The target was a prolyl oligopeptidase family serine peptidase from Aeromonas, possibly a single domain of it, with this sequence: MGNQEKVKSPLLIIQGGMDTSVSPQKTDKMMQRLKALGKSNIEYRRYEALDHGLKNSDGKSQRKEVVNDINMWLKSKLSNPNQ

The starting binder was a nanobody (VHH) with this sequence: QVQLVESGGGLVQAGGSLRLSCAASGRTFGIYAMGWFRQAPGKEREFVAVVRWSDGSTDYAHSVKGRFTISRDNAKNTVYLQMNSLKPEDTAVYYCAVLLDLTGYIFQLYWGQGTQVTVSS

Predicted complex (target, then binder):
């Protein structure tokens, strides 16, 4: 069944390294599995010092920084061939 | 599965205007942003404009700033691109894109099949 439709939907995964609600280790494992299955349009961004709410160890939000990273990623995907 | 339905493309003379529309349907929960990119034959894909769904903030490619305006209708899951002062170099297939926030940590980008815009001199 050779459906040549090239719908490659870029995926972005973000993960706080201090997240206790969604395990960073489980997310790392998921990334390994997706790469083993040949998924080539996945970007994984790990924020080692941030928890699930995107706060650092002082409880200060880094949400604006993460939102900016998402926006930059989006623009890069809309500007480059076959990213 | 989200579907994107684009409309409004066509042939227009230089200096003219067109308005593109794109409605998202199907799996539309979690729209983070919608936007447009374009690609002309033999050229690289070019970002055109984006609007963030939560606060309506926008960004534009330098090449279209001041001539193109992106806007949204959140209730209809629809994005628009008003294109004024069109130039032959604006000729391209214009693609609608949507970025879905699926889980708060997984974001998926989709785009449509495109609509042709041709600007004649």
């Amino acid at each position: 069944m050779g459906n040549q439709e090239k719908v490659k939907s870029p995926l972005l995964i973000i993960q706080g390294g201090m997240d206790t609600s969604v395990s960073p280790q489980k997310t790392d494992k998921m990334m390994q599995r997706l790469k083993a299955l040949g998924k080539s349009n996945i970007e994984y961004r790990r924020y080692e010092a941030l928890d699930h709410g995107l706060k650092n160890s002082d409880g200060k939000s880094q949400r604006k920084e993460v939102v900016n990273d998402i926006n930059m990623w989006l623009k890069s995907k809309l500007s480059n061939p076959n990213q | 599965q989200v579907q994107l339905v684009e409309s409004g493309g066509g042939l227009v003379q230089a200096g003219g205007s067109l308005r593109l529309s794109c409605a998202a349907s199907g799996r539309t929960f979690g729209i983070y942003a919608m936007g447009w990119f374009r690609q002309a034959p033999g050229k690289e894909r070019e970002f055109v404009a984006v609007v963030r769904w939560s606060d309506g903030s926008t960004d534009y490619a330098h090449s279209v700033k001041g001539r193109f305006t992106i806007s949204r209708d959140n209730a209809k899951n629809t994005v628009y691109l008003q294109m004024n002062s069109l130039k032959p170099e604006d000729t391209a297939v214009y693609y609608c894109a949507v970025l879905l926030d699926l889980t708060g940590y997984i974001f998926q980008l989709y785009w449509g099949q495109g609509t042709q815009v041709t600007v004649s001199s």

The site combined a target strand, L11 to I14, with a target helix running from about V67 to S79. In the starting model, the nanobody's CDR3 lay alongside the strand and the loop leading into it, with binder Y105, F107 and L109 forming backbone hydrogen bonds to target I14, L12 and P10, respectively. Binder Y32, F37, F47 and L99 covered the helix, and binder D59 formed a salt bridge with target K75.

All structures and changes in binding described here came from computation, not measurement. Residues are numbered sequentially along each chain, not by an antibody scheme. Each round altered the current lead, the best design up to that point.

Round 1 made F107I/Q108L in CDR3. The ring of F107 had rested on target I14 and I70, while Q108 had touched target L11 and hydrogen-bonded to the backbone of target S9. The modelled interface deteriorated sharply, and the nanobody could no longer be placed with confidence. A shorter, branched residue may have failed to span strand and helix, although the loss of the glutamine could also have contributed.

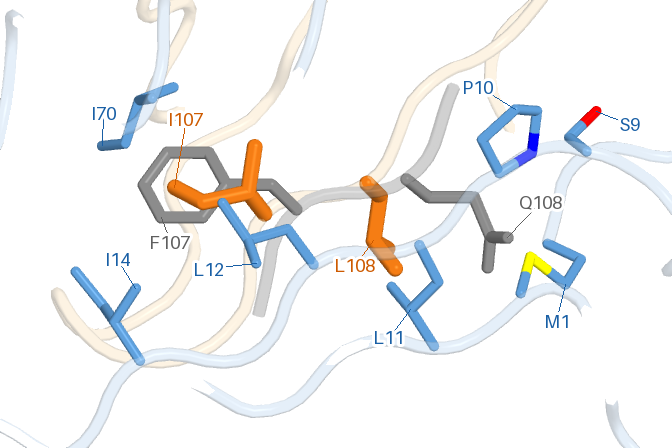
F107I/Q108L, with old side chains in gray, new ones in orange and target residues, including S9, L11, I14 and I70, in blue. Only one of the repeated predictions is pictured each time, with dashes for its possible hydrogen bonds; the text goes by what most predictions agree on, which may be fewer bonds.

Round 2 replaced two CDR3 leucines through L99V/L109T. L99 had lain against target W73 and L74, and L109 against target P10, L74 and L78. A large deterioration followed, leaving no reliable model of the complex. Both replacements were shorter and branched close to the backbone, so together they probably thinned the nonpolar cover around target L74.

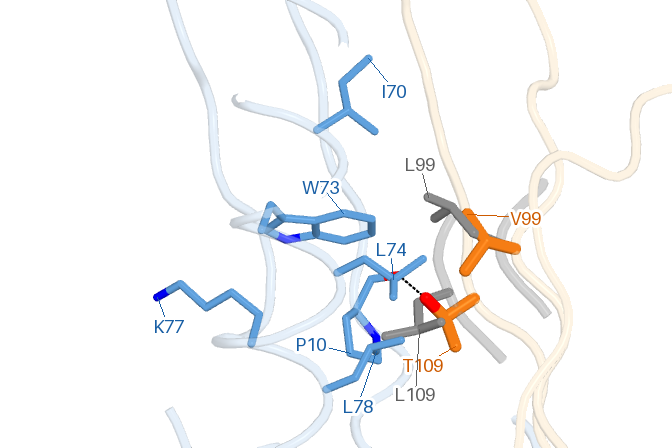
L99V/L109T beside target P10, W73, L74 and L78.

In round 3, A33G/Y105V changed a CDR1 alanine that grazed target L74 and a CDR3 tyrosine that contacted target I14 and V22. The modelled interface deteriorated. G33 made no lasting contact, whereas V105 kept the tyrosine's partners and its backbone bond. The smaller surface of valine or the flexibility of glycine could have been responsible.

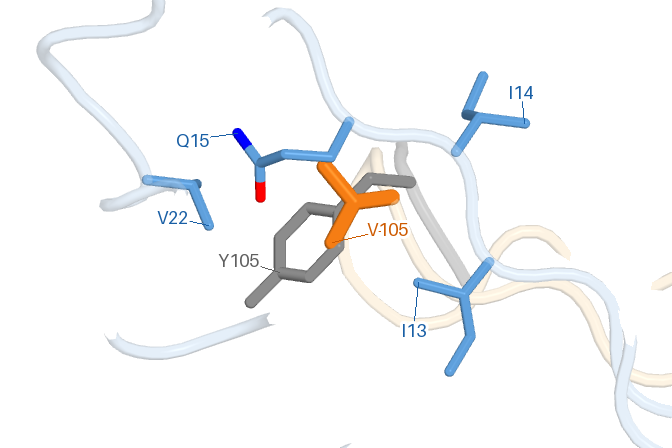
Y105V with target I13, I14, Q15 and V22.

Round 4 tried A33M/V50I, enlarging residues in CDR1 and CDR2 that had each only brushed target L74. The result was a severe deterioration, with no dependable binding arrangement. There may have been too little room against the helix for one or both larger side chains.

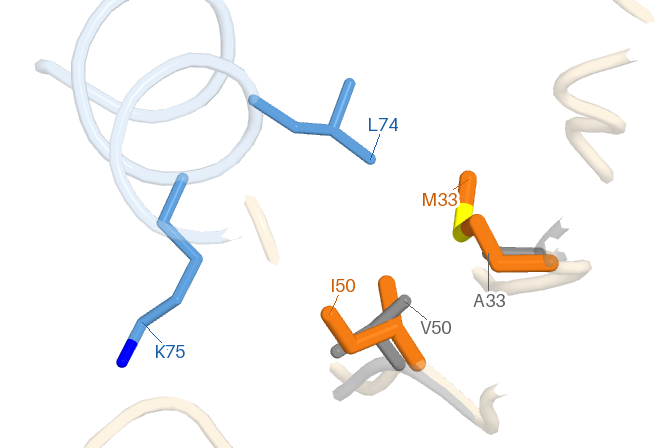
A33M/V50I near target L74 and K75.

F107M stood alone in round 5, exchanging the ring between target I14 and I70 for a flexible chain. The modelled interface deteriorated greatly, and the nanobody's position became uncertain. Since methionine is also nonpolar, hydrophobicity was apparently not enough, and the broad, rigid ring probably mattered where strand met helix.

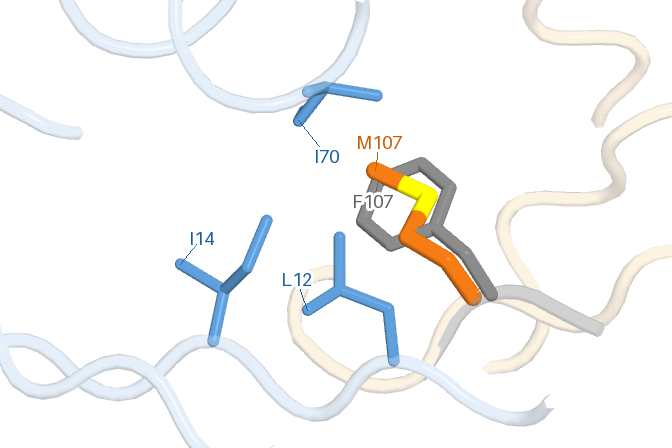
F107M among target L12, I14 and I70.

Round 6 introduced Y110P at the end of CDR3, where the tyrosine had made only glancing contact with target S9. The modelled interface was essentially unchanged, and the mutation was not kept. Proline likewise skimmed S9. Elsewhere, binder R52 gained packing and a hydrogen bond with target N71, binder Q108 reached target V7 but lost its bond to S9, and binder I106 left target L11. These shifts may have offset one another.

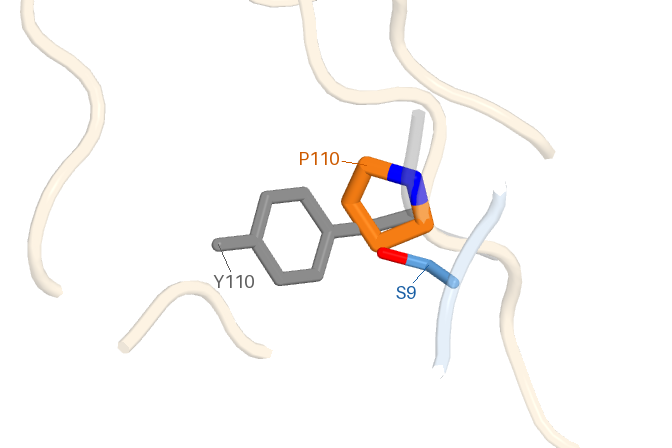
Y110P next to target S9.

Round 7 made F107M/Q108R, altering the ring that lay on target I14 and I70 and the glutamine that met target S9 and L11. The modelled interface deteriorated steeply, and no trustworthy complex emerged. F107M had done as much by itself, so the round showed only that arginine did not rescue it.

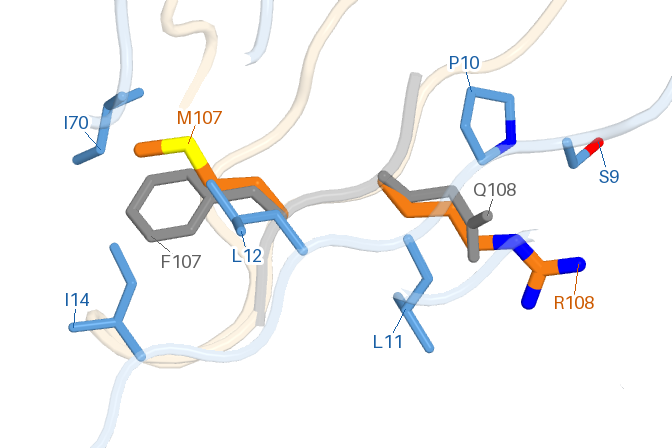
F107M/Q108R with target S9, L11, I14 and I70.

In round 8, R52I removed a CDR2 charge at the fringe of target V67 and N71. The modelled interface held about level, and the starting design remained the current lead. Isoleucine made only faint contact with N71, suggesting that this peripheral position contributed little with either side chain.

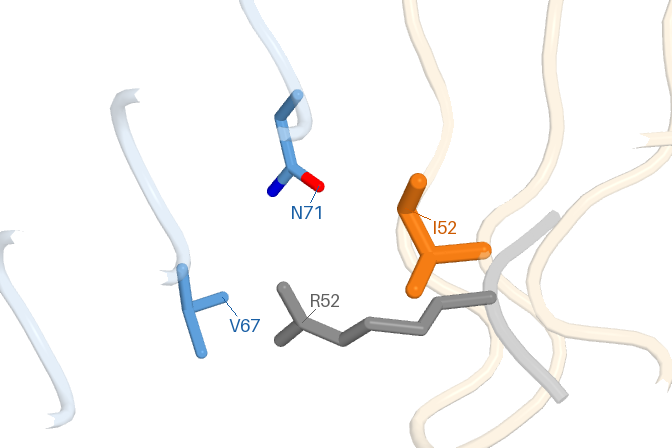
R52I facing target V67 and N71.

Round 9 brought F29S/Y105F. F29, in CDR1, had no persistent target contact, while Y105 lay against target I14 and V22. The modelled interface improved, and this design became the current lead. S29 also stayed clear of the target. F105 kept its backbone bond and packing with I14 and met target H52 in place of V22, while binder Q108 lost its hydrogen bond to target S9. Shedding the hydroxyl may have let the ring settle more favorably, but an indirect effect of F29S could not be excluded.

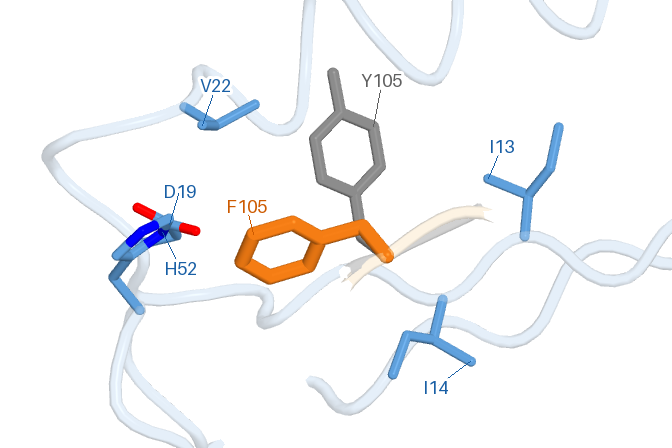
Y105F among target I14, D19, V22 and H52.

Round 10 applied L109E to the new lead, in which the leucine was surrounded by target P10, L74, K77 and L78. A drastic deterioration resulted, and the model no longer settled on a binding mode. Burying a carboxylate among mostly nonpolar groups probably cost more than the nearby lysine could repay.

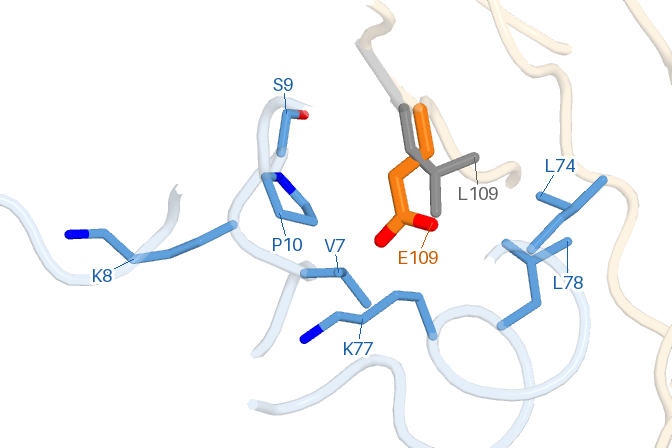
L109E with target P10, L74, K77 and L78.

G104T/L109I followed in round 11, changing the same leucine and a CDR3 glycine that lightly touched target I14. The modelled interface deteriorated. T104 reached target V22, binder R52 met target V67, and I109 added contact with target W73 and a backbone bond to target S9, but lost target L78. The added contacts thus brought no net benefit, perhaps because L78 mattered more or because the loop needed glycine's freedom.

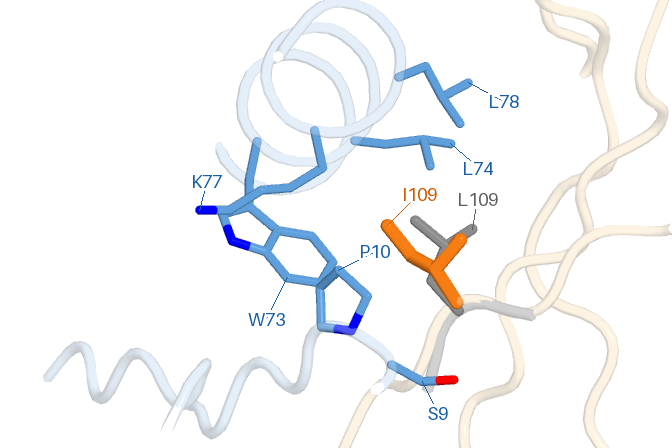
L109I beside target S9, P10, W73 and L78.

Round 12 tested F105L, replacing the ring that contacted target I14 and H52. This caused the modelled interface to deteriorate. Leucine preserved the backbone bond and packing with I14, but touched target V22 instead of H52. A flat aromatic face probably suited the surface near the histidine better than a branched chain did.

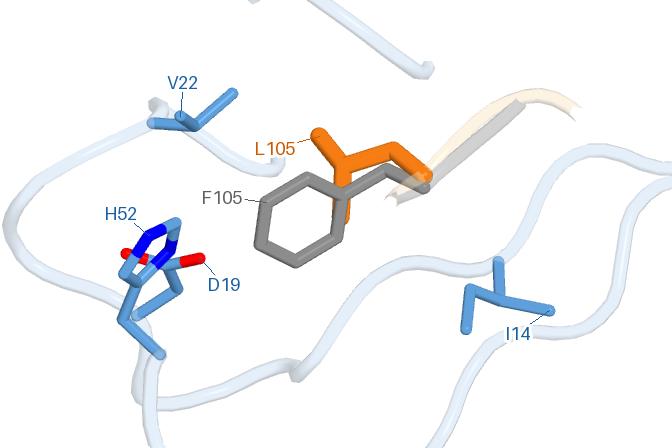
F105L near target I14, V22 and H52.

Round 13 made F105L/L109M, affecting the ring on target I14 and H52 and the leucine on target P10, L74, K77 and L78. Here the deterioration was large. L105 packed only against I14, and M109 only against P10. Binder F47 lost target K75 and binder W111 lost target P10, while new contacts appeared with target S9, L78 and P81. Because the pair fared worse than F105L alone, methionine likely added to the damage by letting go of the helix.

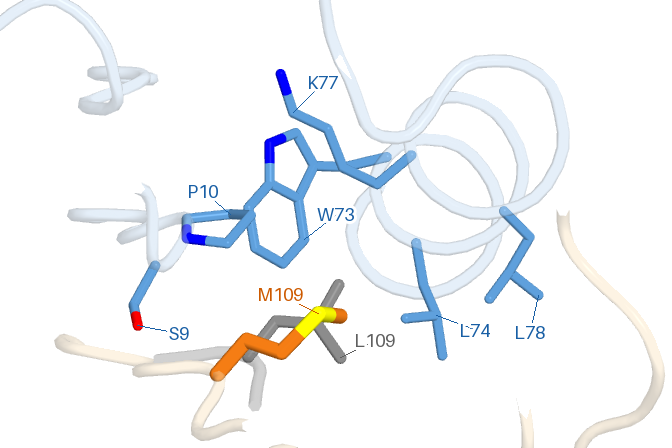
L109M with target P10, L74, K77 and L78.

In round 14, R52I/F105P replaced the arginine at the edge of target N71 and the ring against target I14 and H52. The modelled interface deteriorated severely, with no credible placement of the nanobody. R52I had been neutral in the starting design, which pointed to the proline. Besides removing the aromatic ring, proline lacks an amide hydrogen and restricts the backbone, so it could have disrupted pairing with the target strand.

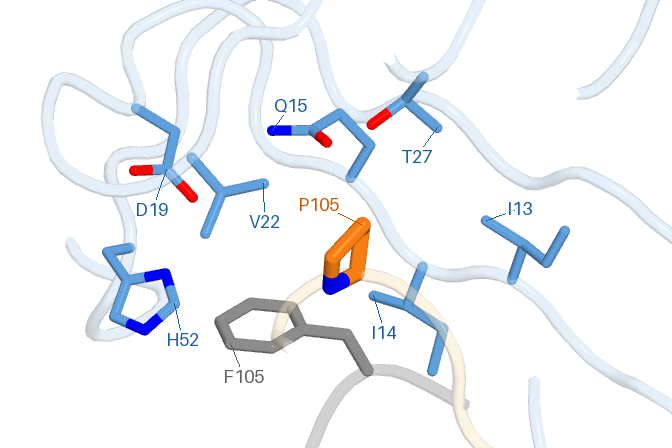
F105P beside target I13, I14, V22 and H52.

Round 15 combined neighboring changes as Q108N/L109I. Q108 had touched target S9 and L11, and L109 had joined target P10 to L74, K77 and L78. The modelled interface deteriorated greatly. N108 hydrogen-bonded to the backbone of target S9 and P10, while I109 again exchanged L78 for target W73. The new polar bonds apparently could not make up for altered packing, and the shorter asparagine may itself have pulled the loop out of position.

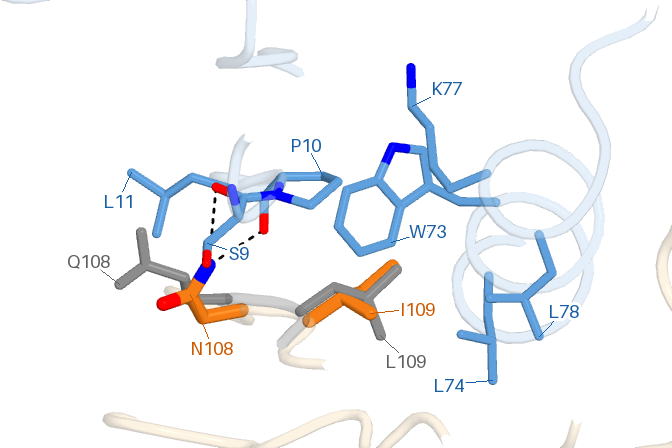
Q108N/L109I with target S9, P10, L11, W73 and L78.

Round 16 put F105I at the position contacting target I14 and H52. The outcome was a deterioration of the modelled interface. Isoleucine held on to I14, backbone bond included, but lost H52, and neighboring binder I106 slipped off target I13. As with leucine, an aliphatic side chain seemed an incomplete substitute for the ring.

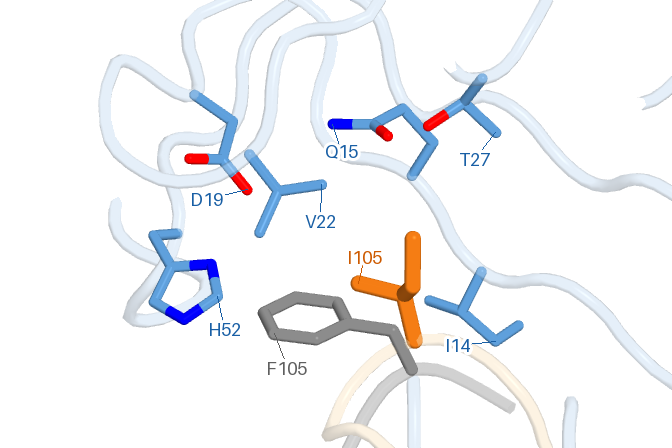
F105I among target I14, V22 and H52.

In round 17, L109W enlarged the residue lodged among target P10, L74, K77 and L78. The modelled interface deteriorated sharply. Tryptophan kept P10 and L74 and reached target W73, but gave up K77 and L78. Binder F47 and W111 lost target K75 and P10, respectively, and binder R52 came near the like charge of K75. Although binder Y32 and F37 gained contacts, the bulky indole probably shifted the nanobody into a poorer fit.

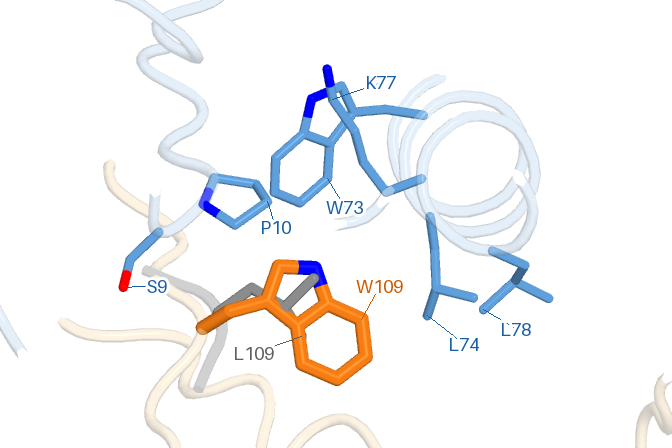
L109W against target P10, W73, L74, K77 and L78.

Round 18 introduced L99Y/Y110I. L99 had covered target W73 and L74, whereas Y110 scarcely reached target S9. A major deterioration left the complex without a reliable geometry. Position 110 had earlier tolerated proline, so crowding of the helix by the tyrosine at 99 was the likelier cause, though neither mutation was tested alone.

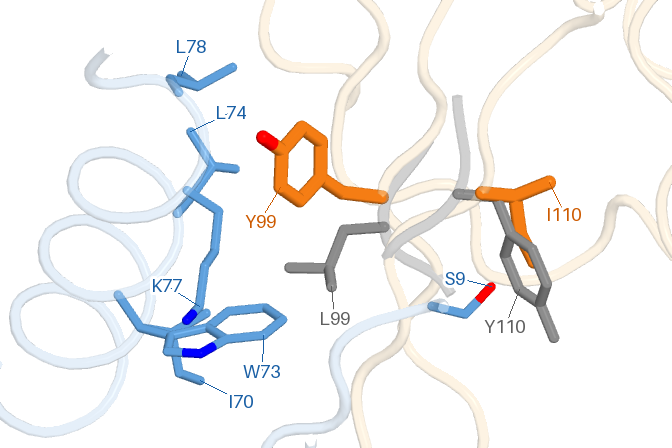
L99Y/Y110I near target S9, W73 and L74.

Round 19 made I106A, trimming a CDR3 side chain that lay across target L11 and I13. The modelled interface improved, and the variant became the current lead. Alanine only brushed target L11, L12 and I13, while binder Q108 regained its hydrogen bond to the backbone of target S9. The contacts did not fully explain the gain, but a smaller side chain may have let CDR3 lie more easily along the strand.

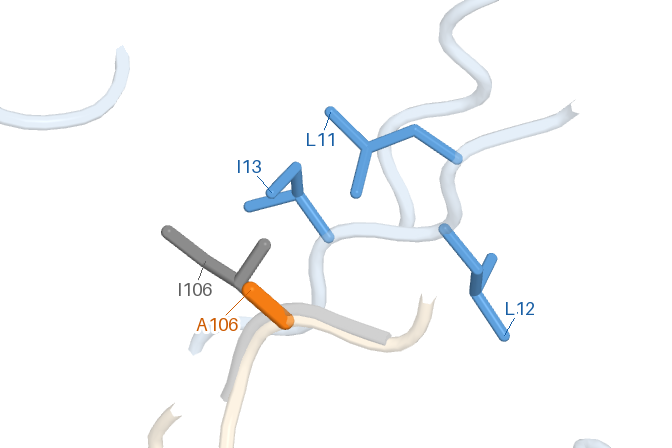
I106A beside target L11, L12 and I13.

The best design overall carried F29S/Y105F/I106A, and its confidently modelled interface was greatly improved over the start. Its sequence was: QVQLVESGGGLVQAGGSLRLSCAASGRTSGIYAMGWFRQAPGKEREFVAVVRWSDGSTDYAHSVKGRFTISRDNAKNTVYLQMNSLKPEDTAVYYCAVLLDLTGFAFQLYWGQGTQVTVSS

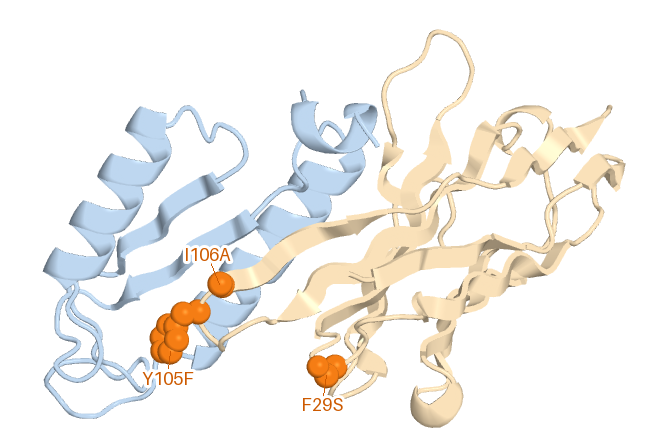
The whole final complex, with the target in pale blue, the binder in pale orange and side chains that differ from the start as orange spheres.

For this target, the predictions favored a CDR3 that paired its backbone with target I14, L12 and P10 through binder positions 105, 107 and 109, each bearing a nonpolar side chain of a particular shape. Phenylalanine did best at 105, against target I14 and H52, and at 107, between target I14 and I70. Position 109 favored leucine, which reached target P10, L74, K77 and L78, and every replacement that could be placed lost L78. Binder L99 on target W73 and L74 also appeared worth keeping, although it was changed only in pairs. Binder Y32, F37, F47 and W111, and the salt bridge from binder D59 to target K75, supported this core but were never varied.

Between the anchors, the predictions preferred alanine to isoleucine at binder position 106, and they tolerated the changes made at 29 and 52 and proline at 110. They disfavored aliphatic residues at 105 or 107, proline at 105, and charge, extra bulk or altered branching at 109, as well as joint enlargement of 33 and 50. Extra contacts at the margins did not compensate for a poorer fit where the target's strand and helix met.